Designing a minibinder against a DUF937 protein

A phenylalanine lay among leucine, isoleucine and threonine side chains on the target, and the starting binder met it with a phenylalanine of its own. The target was a DUF937 domain-containing protein from Acetobacteraceae, possibly a single domain of it.

Target sequence: MTESNFFTRAGDFLTGATGDHSGLITVLNEILGPITRKDQPTRLEARSKTPEVFDTVSQWQQQDKPPATTESMIRTLFSDAEIRRFSDETGLSAPAAMEILKVIVPLCARDRKRRQLRVPDEAT

The starting binder, 67 residues in three helices: MSDLEEIYEAEARDFERELIEMGAPPELVEYVVRRLVEIAKENDISLDEFERMLRFLAEIFLEFEEQ

Here is the predicted structure of the unmutated complex.
Amino acid sequence: MTESNFFTRAGDFLTGATGDHSGLITVLNEILGPITRKDQPTRLEARSKTPEVFDTVSQWQQQDKPPATTESMIRTLFSDAEIRRFSDETGLSAPAAMEILKVIVPLCARDRKRRQLRVPDEAT
Amino acid sequence: MSDLEEIYEAEARDFERELIEMGAPPELVEYVVRRLVEIAKENDISLDEFERMLRFLAEIFLEFEEQ
């Protein structure tokens, strides 16, 4: 009889994530985009359709620990199809998927901005 | 006291340790994992779903480190 060991599963997952996985990250990578030069908007900045949304995204990008956002903000930044895909790819129910997006999207915005500011000389 | 709640907490601590050992920023990992435990409690998330949420986080933190 075998039970799932979290430590073993986490290790297997982390080892496997370096090259073969795509679906869990694909929606966020679409939204986050490639790391851009600092004189270009991040993808989330570019997706911000109103000044209010842009200001919110900018605040996330400047904060050390940006707080969870609202469902309304998530639905403004993501289409229903993107949210559904995230739910399907993670295996989460729709309510749980929304809750995790509210937490992680501000953190991903922060990370993309920090990495943008550290762009290496790889563009050659 | 909920036994499921204690299981979430134990798994979260092991996961945090694993990610920190792999180079993820400790304060950020701790914050996100704590939020996931709260989400799991508030939504009655199964252990299988909780483990999938953790797997998703691992992919996110690996992306943070690589690009």

Every structure and outcome here came from computation, with no laboratory measurement behind it. Each variant mutated the binder and was compared with the baseline, the best design up to that point.

1. M22R and E51D changed the binder's Met22, which rested on target Leu14, and Glu51, which formed a salt bridge with target Arg9. The changes did not alter predicted affinity. Both new residues only grazed the target, suggesting that neither original contact was essential.

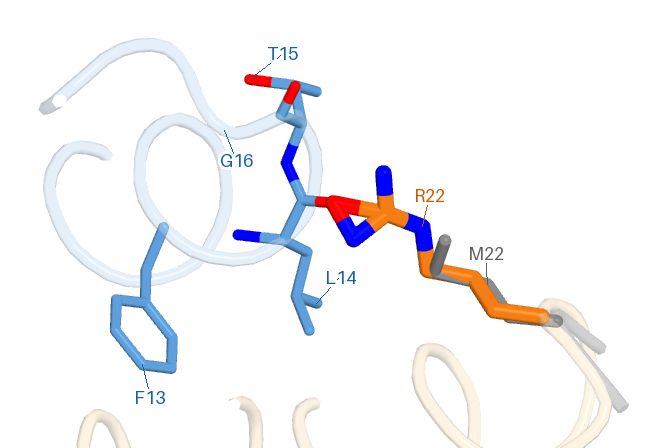
M22R near target Phe13 and Leu14, with the old side chain gray, the new one orange and target residues blue. The close-ups each come from a single predicted structure, whose polar contacts are dashed; the text follows the consensus of the predictions, so the two can differ.

2. M22R came with Y31F and F56T. Met22 had touched target Leu14, Tyr31 target Leu107, and Phe56 the target pocket of Leu24, Phe86, Thr90 and Ile104. The modelled interaction was unaffected. Arg22 kept Leu14, Phe31 met target Lys65, and Thr56 only skimmed the pocket. Gains and losses may have cancelled.

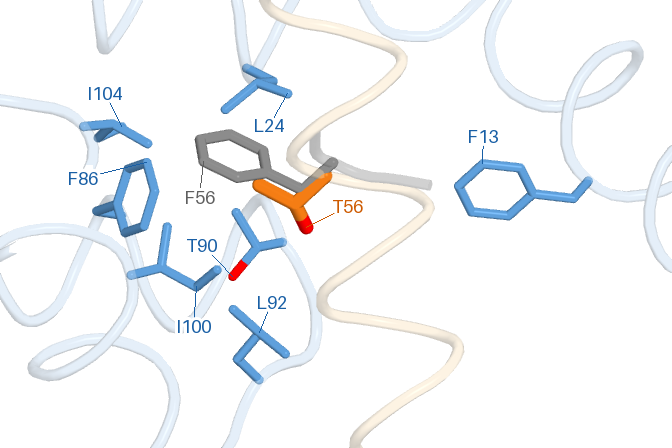
F56T among target Leu24, Phe86, Thr90 and Ile104.

3. F64W and E66D altered the end of helix 3, where Phe64 lay against target Leu107, Cys108 and Asp111, and Glu66 brushed target Arg115. The result was no shift in predicted binding. Trp64 kept Cys108 and Asp111 while Asp66 found no lasting partner, so the larger ring apparently added little.

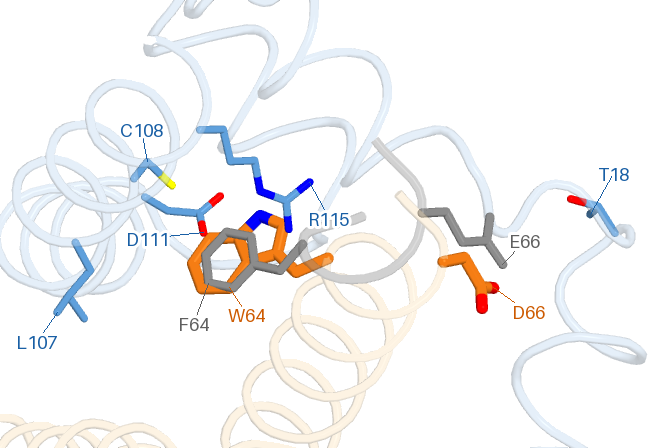
F64W and E66D beside target Leu107, Cys108, Asp111 and Arg115.

4. R55F and L62D replaced Arg55, which touched target Phe13 near the like-charged Arg9, and Leu62, which touched target Leu14. Computed affinity stayed about level. Phe55 met target Gly11 and Thr15, and Asp62 met target Phe7. Contacts lost elsewhere may have offset any relief from repulsion.

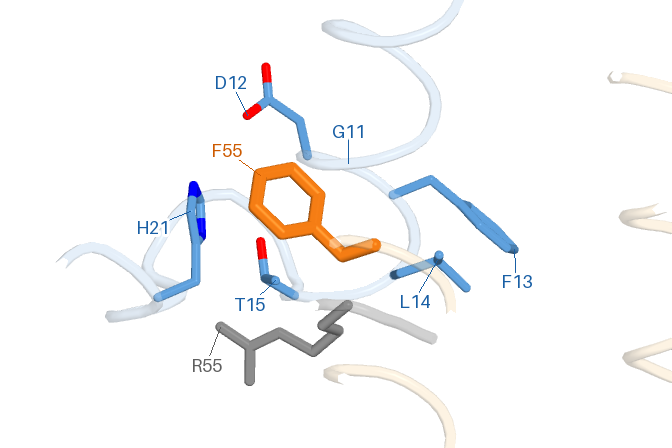
R55F near target Gly11, Phe13 and Thr15.

5. N43H and E49Y changed Asn43, which grazed target Pro95 and Glu99, and Glu49, which lay on target Leu92 and hydrogen-bonded to the Ser93 backbone. Under this variant, interaction was predicted to be disfavoured. No reliable bound structure emerged. Losing the hydrogen bond was a plausible cause, though neither mutation was tested alone.

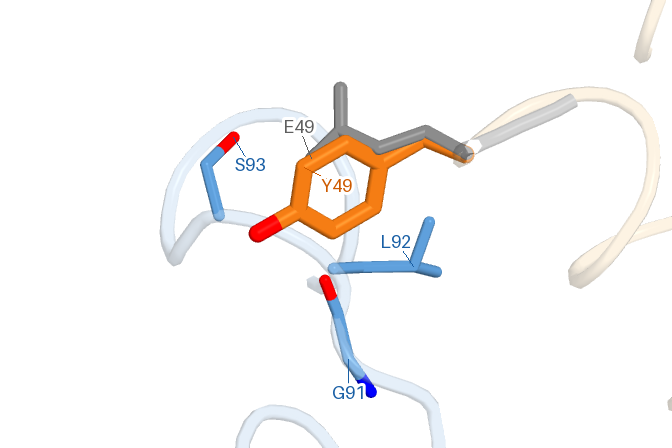
E49Y overlaid on the baseline's pose, beside target Gly91, Leu92 and Ser93.

6. E49Y, at that same target loop, was combined with E59D and E63K. Glu59 had touched target Phe13, His21, Leu24 and Ile25, while Glu63 had a salt bridge to target Arg112 and a backbone hydrogen bond to Arg115. Predicted binding declined. The binder's placement was uncertain, but putting lysine near two target arginines could have contributed.

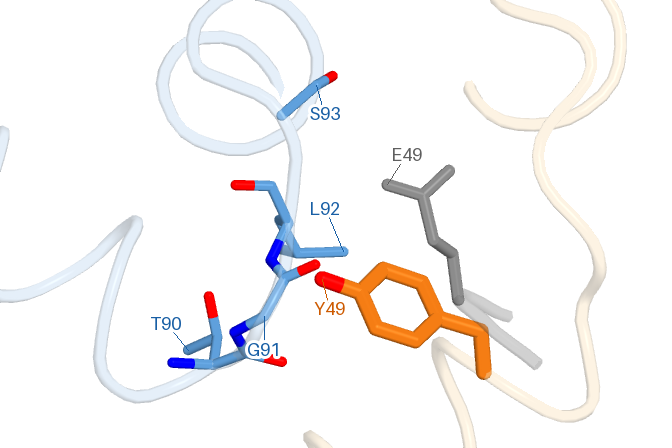
E49Y laid onto the baseline's pose, near target Thr90 through Ser93.

7. E18Q and E59Q neutralized Glu18, next to target Phe7, and Glu59, next to target Phe13, His21, Leu24 and Ile25. Expected affinity did not change. Gln18 kept Phe7 and Gln59 kept only Ile25, suggesting that neither charge was critical.

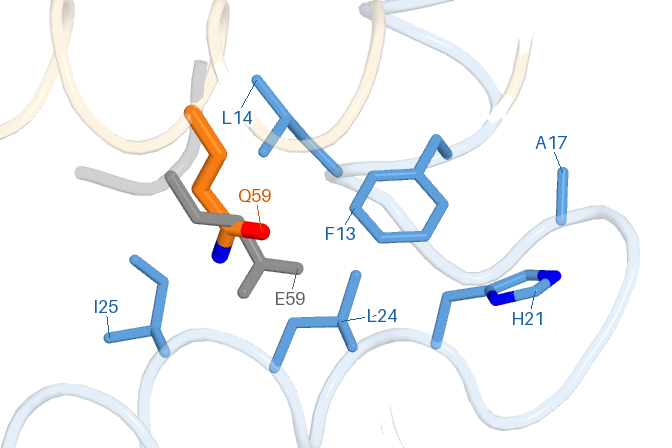
E59Q among target Phe13, His21, Leu24 and Ile25.

8. E49F and F56Y replaced Glu49, at target Leu92 and Ser93, and Phe56, in the target's Phe86 pocket. The modelled interaction was disfavoured, and no dependable arrangement was found. Phenylalanine's side chain cannot replace glutamate's hydrogen bond, and tyrosine might have crowded the pocket.

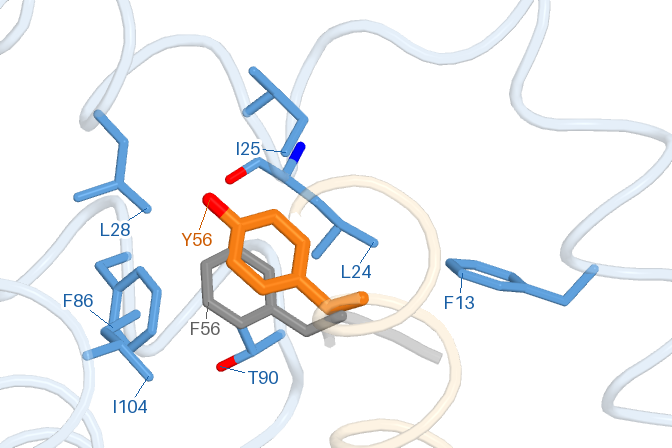
F56Y overlaid on the baseline's pose, among target Leu24, Phe86 and Ile104.

9. M22L and L57Y changed Met22, on target Leu14, and Leu57, just within reach of target Ile104. Introducing them brought a decline in predicted binding. The new contacts could not be trusted, although a bulky tyrosine might have disturbed the fit of helix 3.

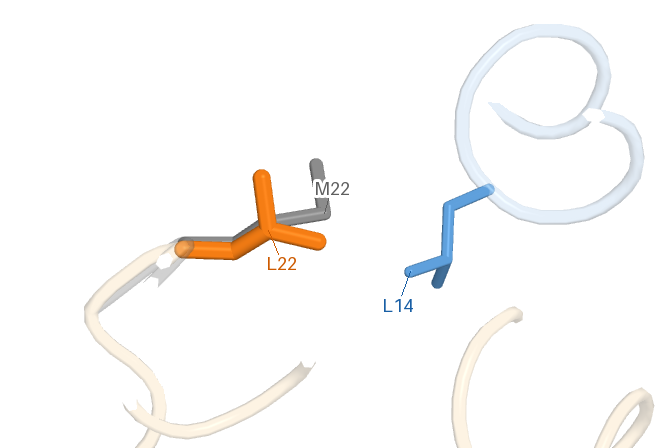
M22L laid onto the baseline's pose, beside target Leu14.

10. R55K alone replaced Arg55, which sat on target Phe13 close to Arg9. The change did not alter computed affinity. Lys55 touched target Phe13 and His21, and one long, positive side chain seemed to serve as well as the other.

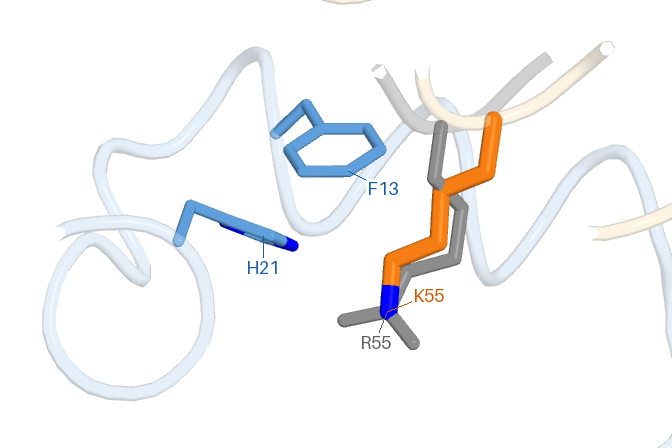
R55K beside target Phe13 and His21.

11. R55K was paired with I60V, changing Arg55 at target Phe13 and Ile60 at target Leu28 and Cys108. Interaction was predicted to be favoured, and this became the baseline. Both new residues made only light contacts. Since R55K alone had been neutral, I60V probably made the difference, perhaps by letting helix 3 settle more comfortably.

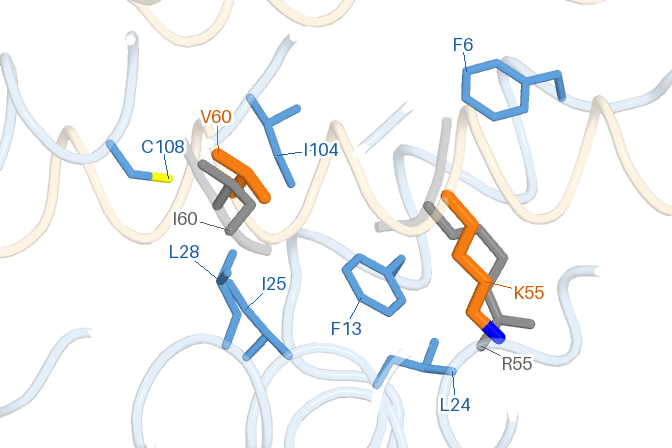
R55K and I60V near target Phe13, Leu28, Ile104 and Cys108.

12. M53L replaced Met53, which in the starting design lay against target Leu92 and Ile100. What followed was a decline in modelled binding, with no clear bound position. Branched leucine presumably could not reproduce the reach and flexibility of methionine at this hydrophobic patch.

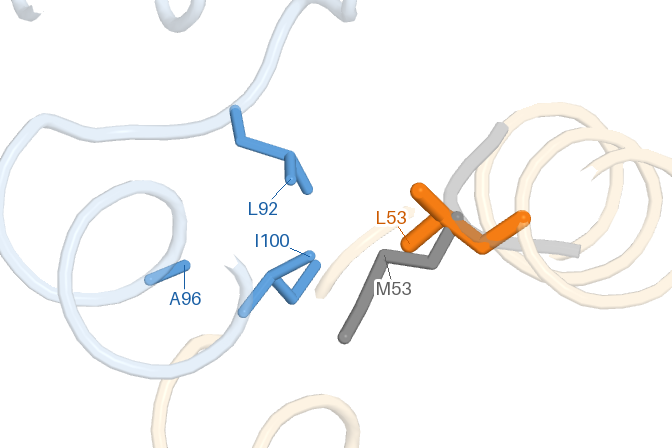
M53L beside target Leu92, Ala96 and Ile100.

13. E51D, E63D and E66A shortened three glutamates. In the baseline, Glu51 hydrogen-bonded to target Ser4, Glu63 touched target Ile25, and Glu66 brushed target Arg115. The changes increased predicted affinity and were kept. Asp51 and Ala66 had no stable partners, while Asp63 retained Ile25 and formed a salt bridge with Arg115. That pairing may have outweighed repulsion from nearby target Asp111, but no mutation was isolated.

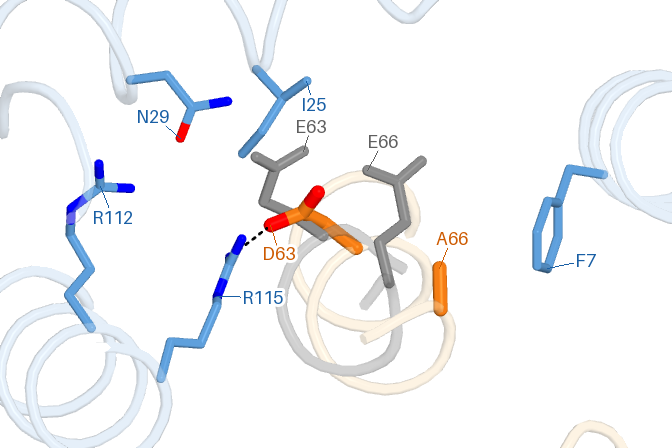
E63D and E66A near target Ile25, Arg112 and Arg115.

14. Y31Q and I45R changed Tyr31, which now touched target Lys65 and hydrogen-bonded to the Ala68 backbone, and the loop residue Ile45, which grazed target Ala96. The computed interaction was strongly disfavoured. With no reliable complex to inspect, both the lost ring and the added charge remained possible causes.

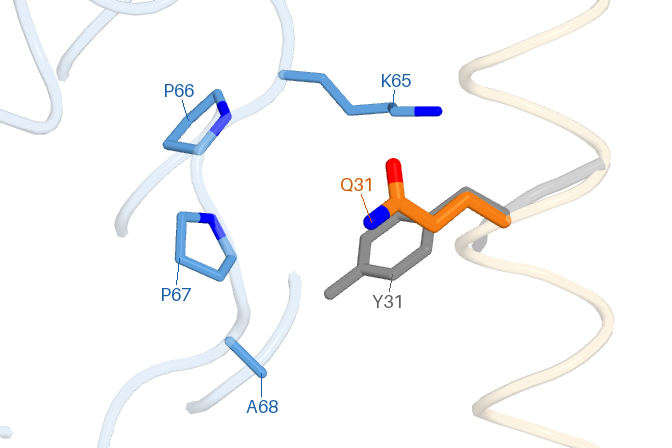
Y31Q overlaid on the baseline's pose, beside target Lys65 through Ala68.

15. E6R and K55R replaced Glu6, which had no lasting target contact, and Lys55, which skimmed target His21. They produced no shift in predicted binding. Arg6 found no partner and Arg55 returned to target Phe13, again suggesting that position 55 was tolerant.

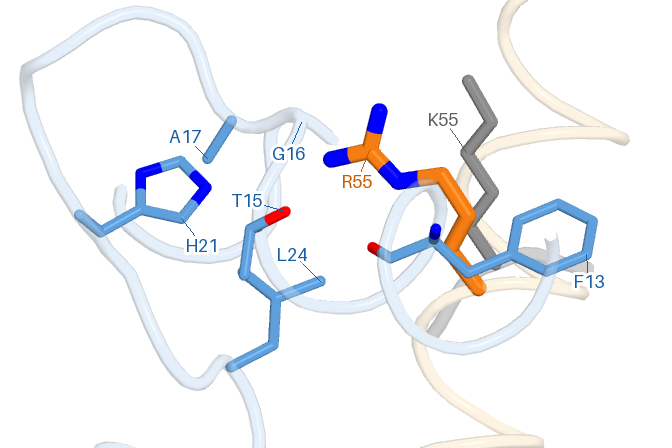
K55R near target Phe13, His21 and Leu24.

16. Y31F and R35Q altered helix 2, where Tyr31 met target Lys65 and Ala68, and Arg35 rested on target Val103. The pair increased expected affinity and was carried forward. The binder shifted: Phe31 lay along target Lys65, Pro66 and Pro67, while Gln35 touched Pro67 and took over the hydrogen bond to the Ala68 backbone. Aromatic rings sit well against prolines, so the two mutations may have cooperated.

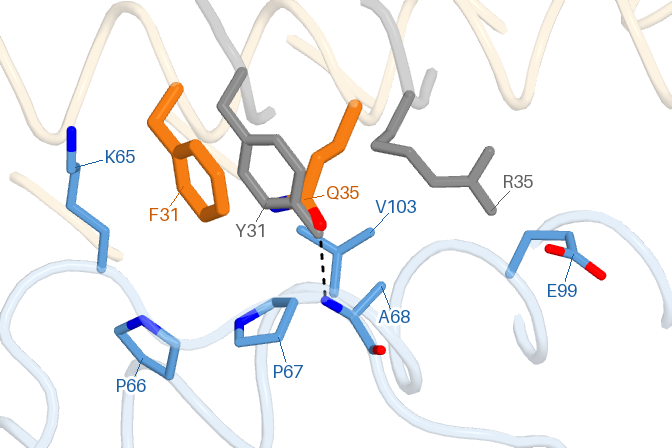
Y31F and R35Q beside target Lys65, Pro66, Pro67 and Ala68.

17. M22R and F64I changed Met22, by now without a steady partner, and Phe64, on target Leu107, Cys108 and Asp111. The modelled interaction was favoured, and both joined the baseline. Arg22 reached target Leu14, and Ile64 kept Leu107 and Asp111. Arginine's length or isoleucine's smaller bulk could have helped, though earlier variants containing M22R had been neutral.

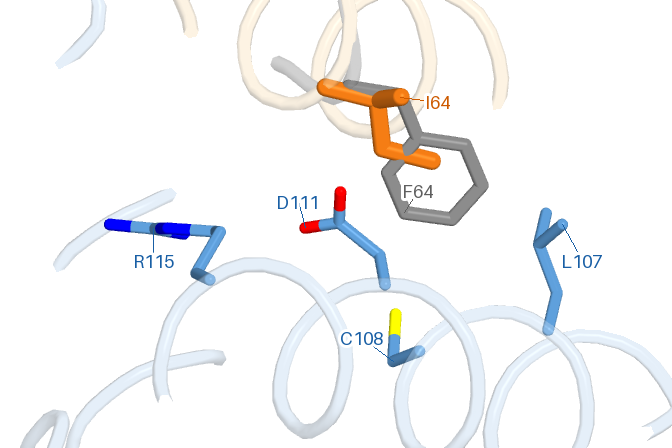
F64I beside target Leu107, Cys108 and Asp111.

18. F56T alone replaced Phe56, which contacted target Leu24, Leu28, Phe86, Thr90 and Ile104. It brought an improvement in predicted binding and was kept. Thr56 sat against target Leu24, Phe86 and Ile100, and the binder's Val60 gained target Ile104. The same mutation had been part of neutral variant 2, so its benefit may have depended on the intervening changes in fit.

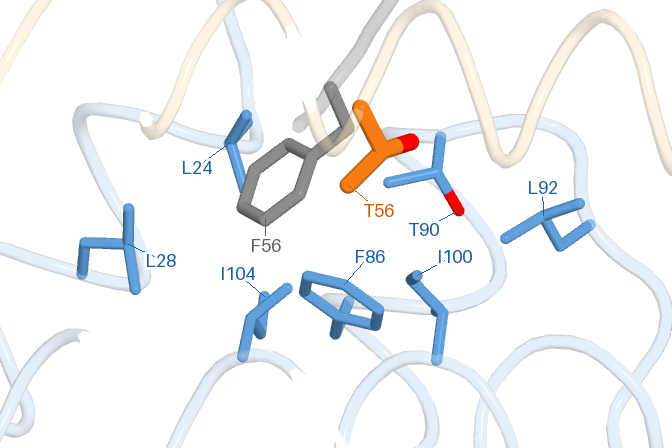
F56T among target Leu24, Phe86, Ile100 and Ile104.

19. I7E replaced Ile7 in helix 1, which had no persistent target contact. The change did not alter computed affinity. Glu7 found no partner either, probably because the position lay outside the interface.

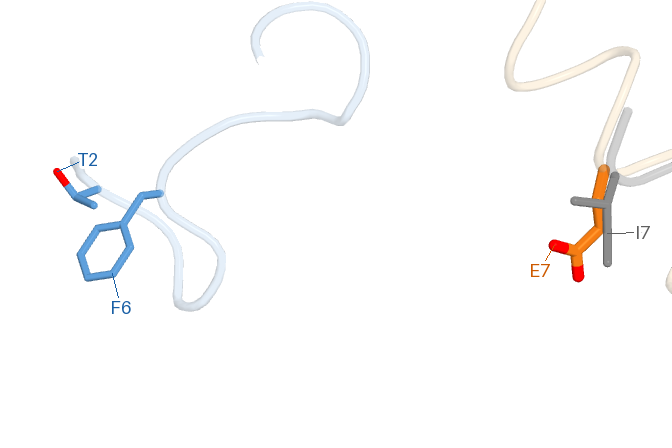
I7E with target Thr2 and Phe6.

The best design was variant 18, predicted to bind far better than the start. It carried M22R, Y31F, R35Q, E51D, R55K, F56T, I60V, E63D, F64I and E66A.

Final sequence: MSDLEEIYEAEARDFERELIERGAPPELVEFVVRQLVEIAKENDISLDEFDRMLKTLAEVFLDIEAQ

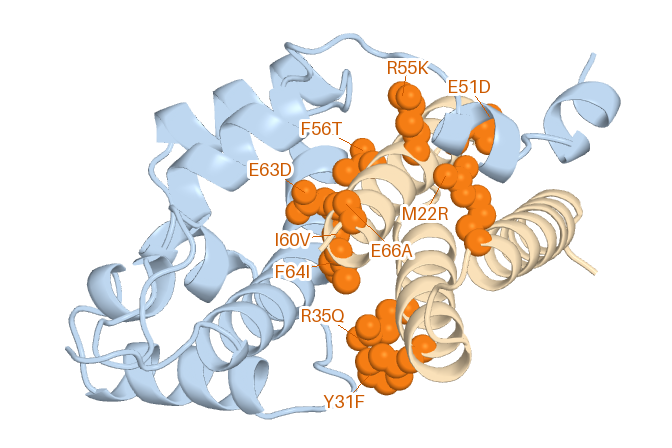
The final complex, with the target pale blue, the binder pale orange and side chains that differ from the start as orange spheres.

For this target, the predictions favoured covering the hydrophobic surface of Leu24, Phe86, Leu92, Ile100, Ile104 and Leu107 with modestly sized side chains. On the binder's third helix, that meant flexible Met53 and compact Thr56, Val60 and Ile64. Larger residues with more contacts were not necessarily better.

Around that core, they favoured binder Phe31 on the target's proline pair, Gln35 and Glu49 hydrogen-bonding to the backbone of target loops, Asp63 facing target Arg115, and a long side chain at binder position 22 reaching target Leu14. Binder positions 6, 7 and 55 tolerated the changes tried.

The clearest mutation to avoid was leucine at binder position 53. Predicted binding also fell with aromatics at 49, tyrosine at 56 or 57, lysine at 63, and especially Y31Q with I45R, although each of these was tested only alongside other mutations.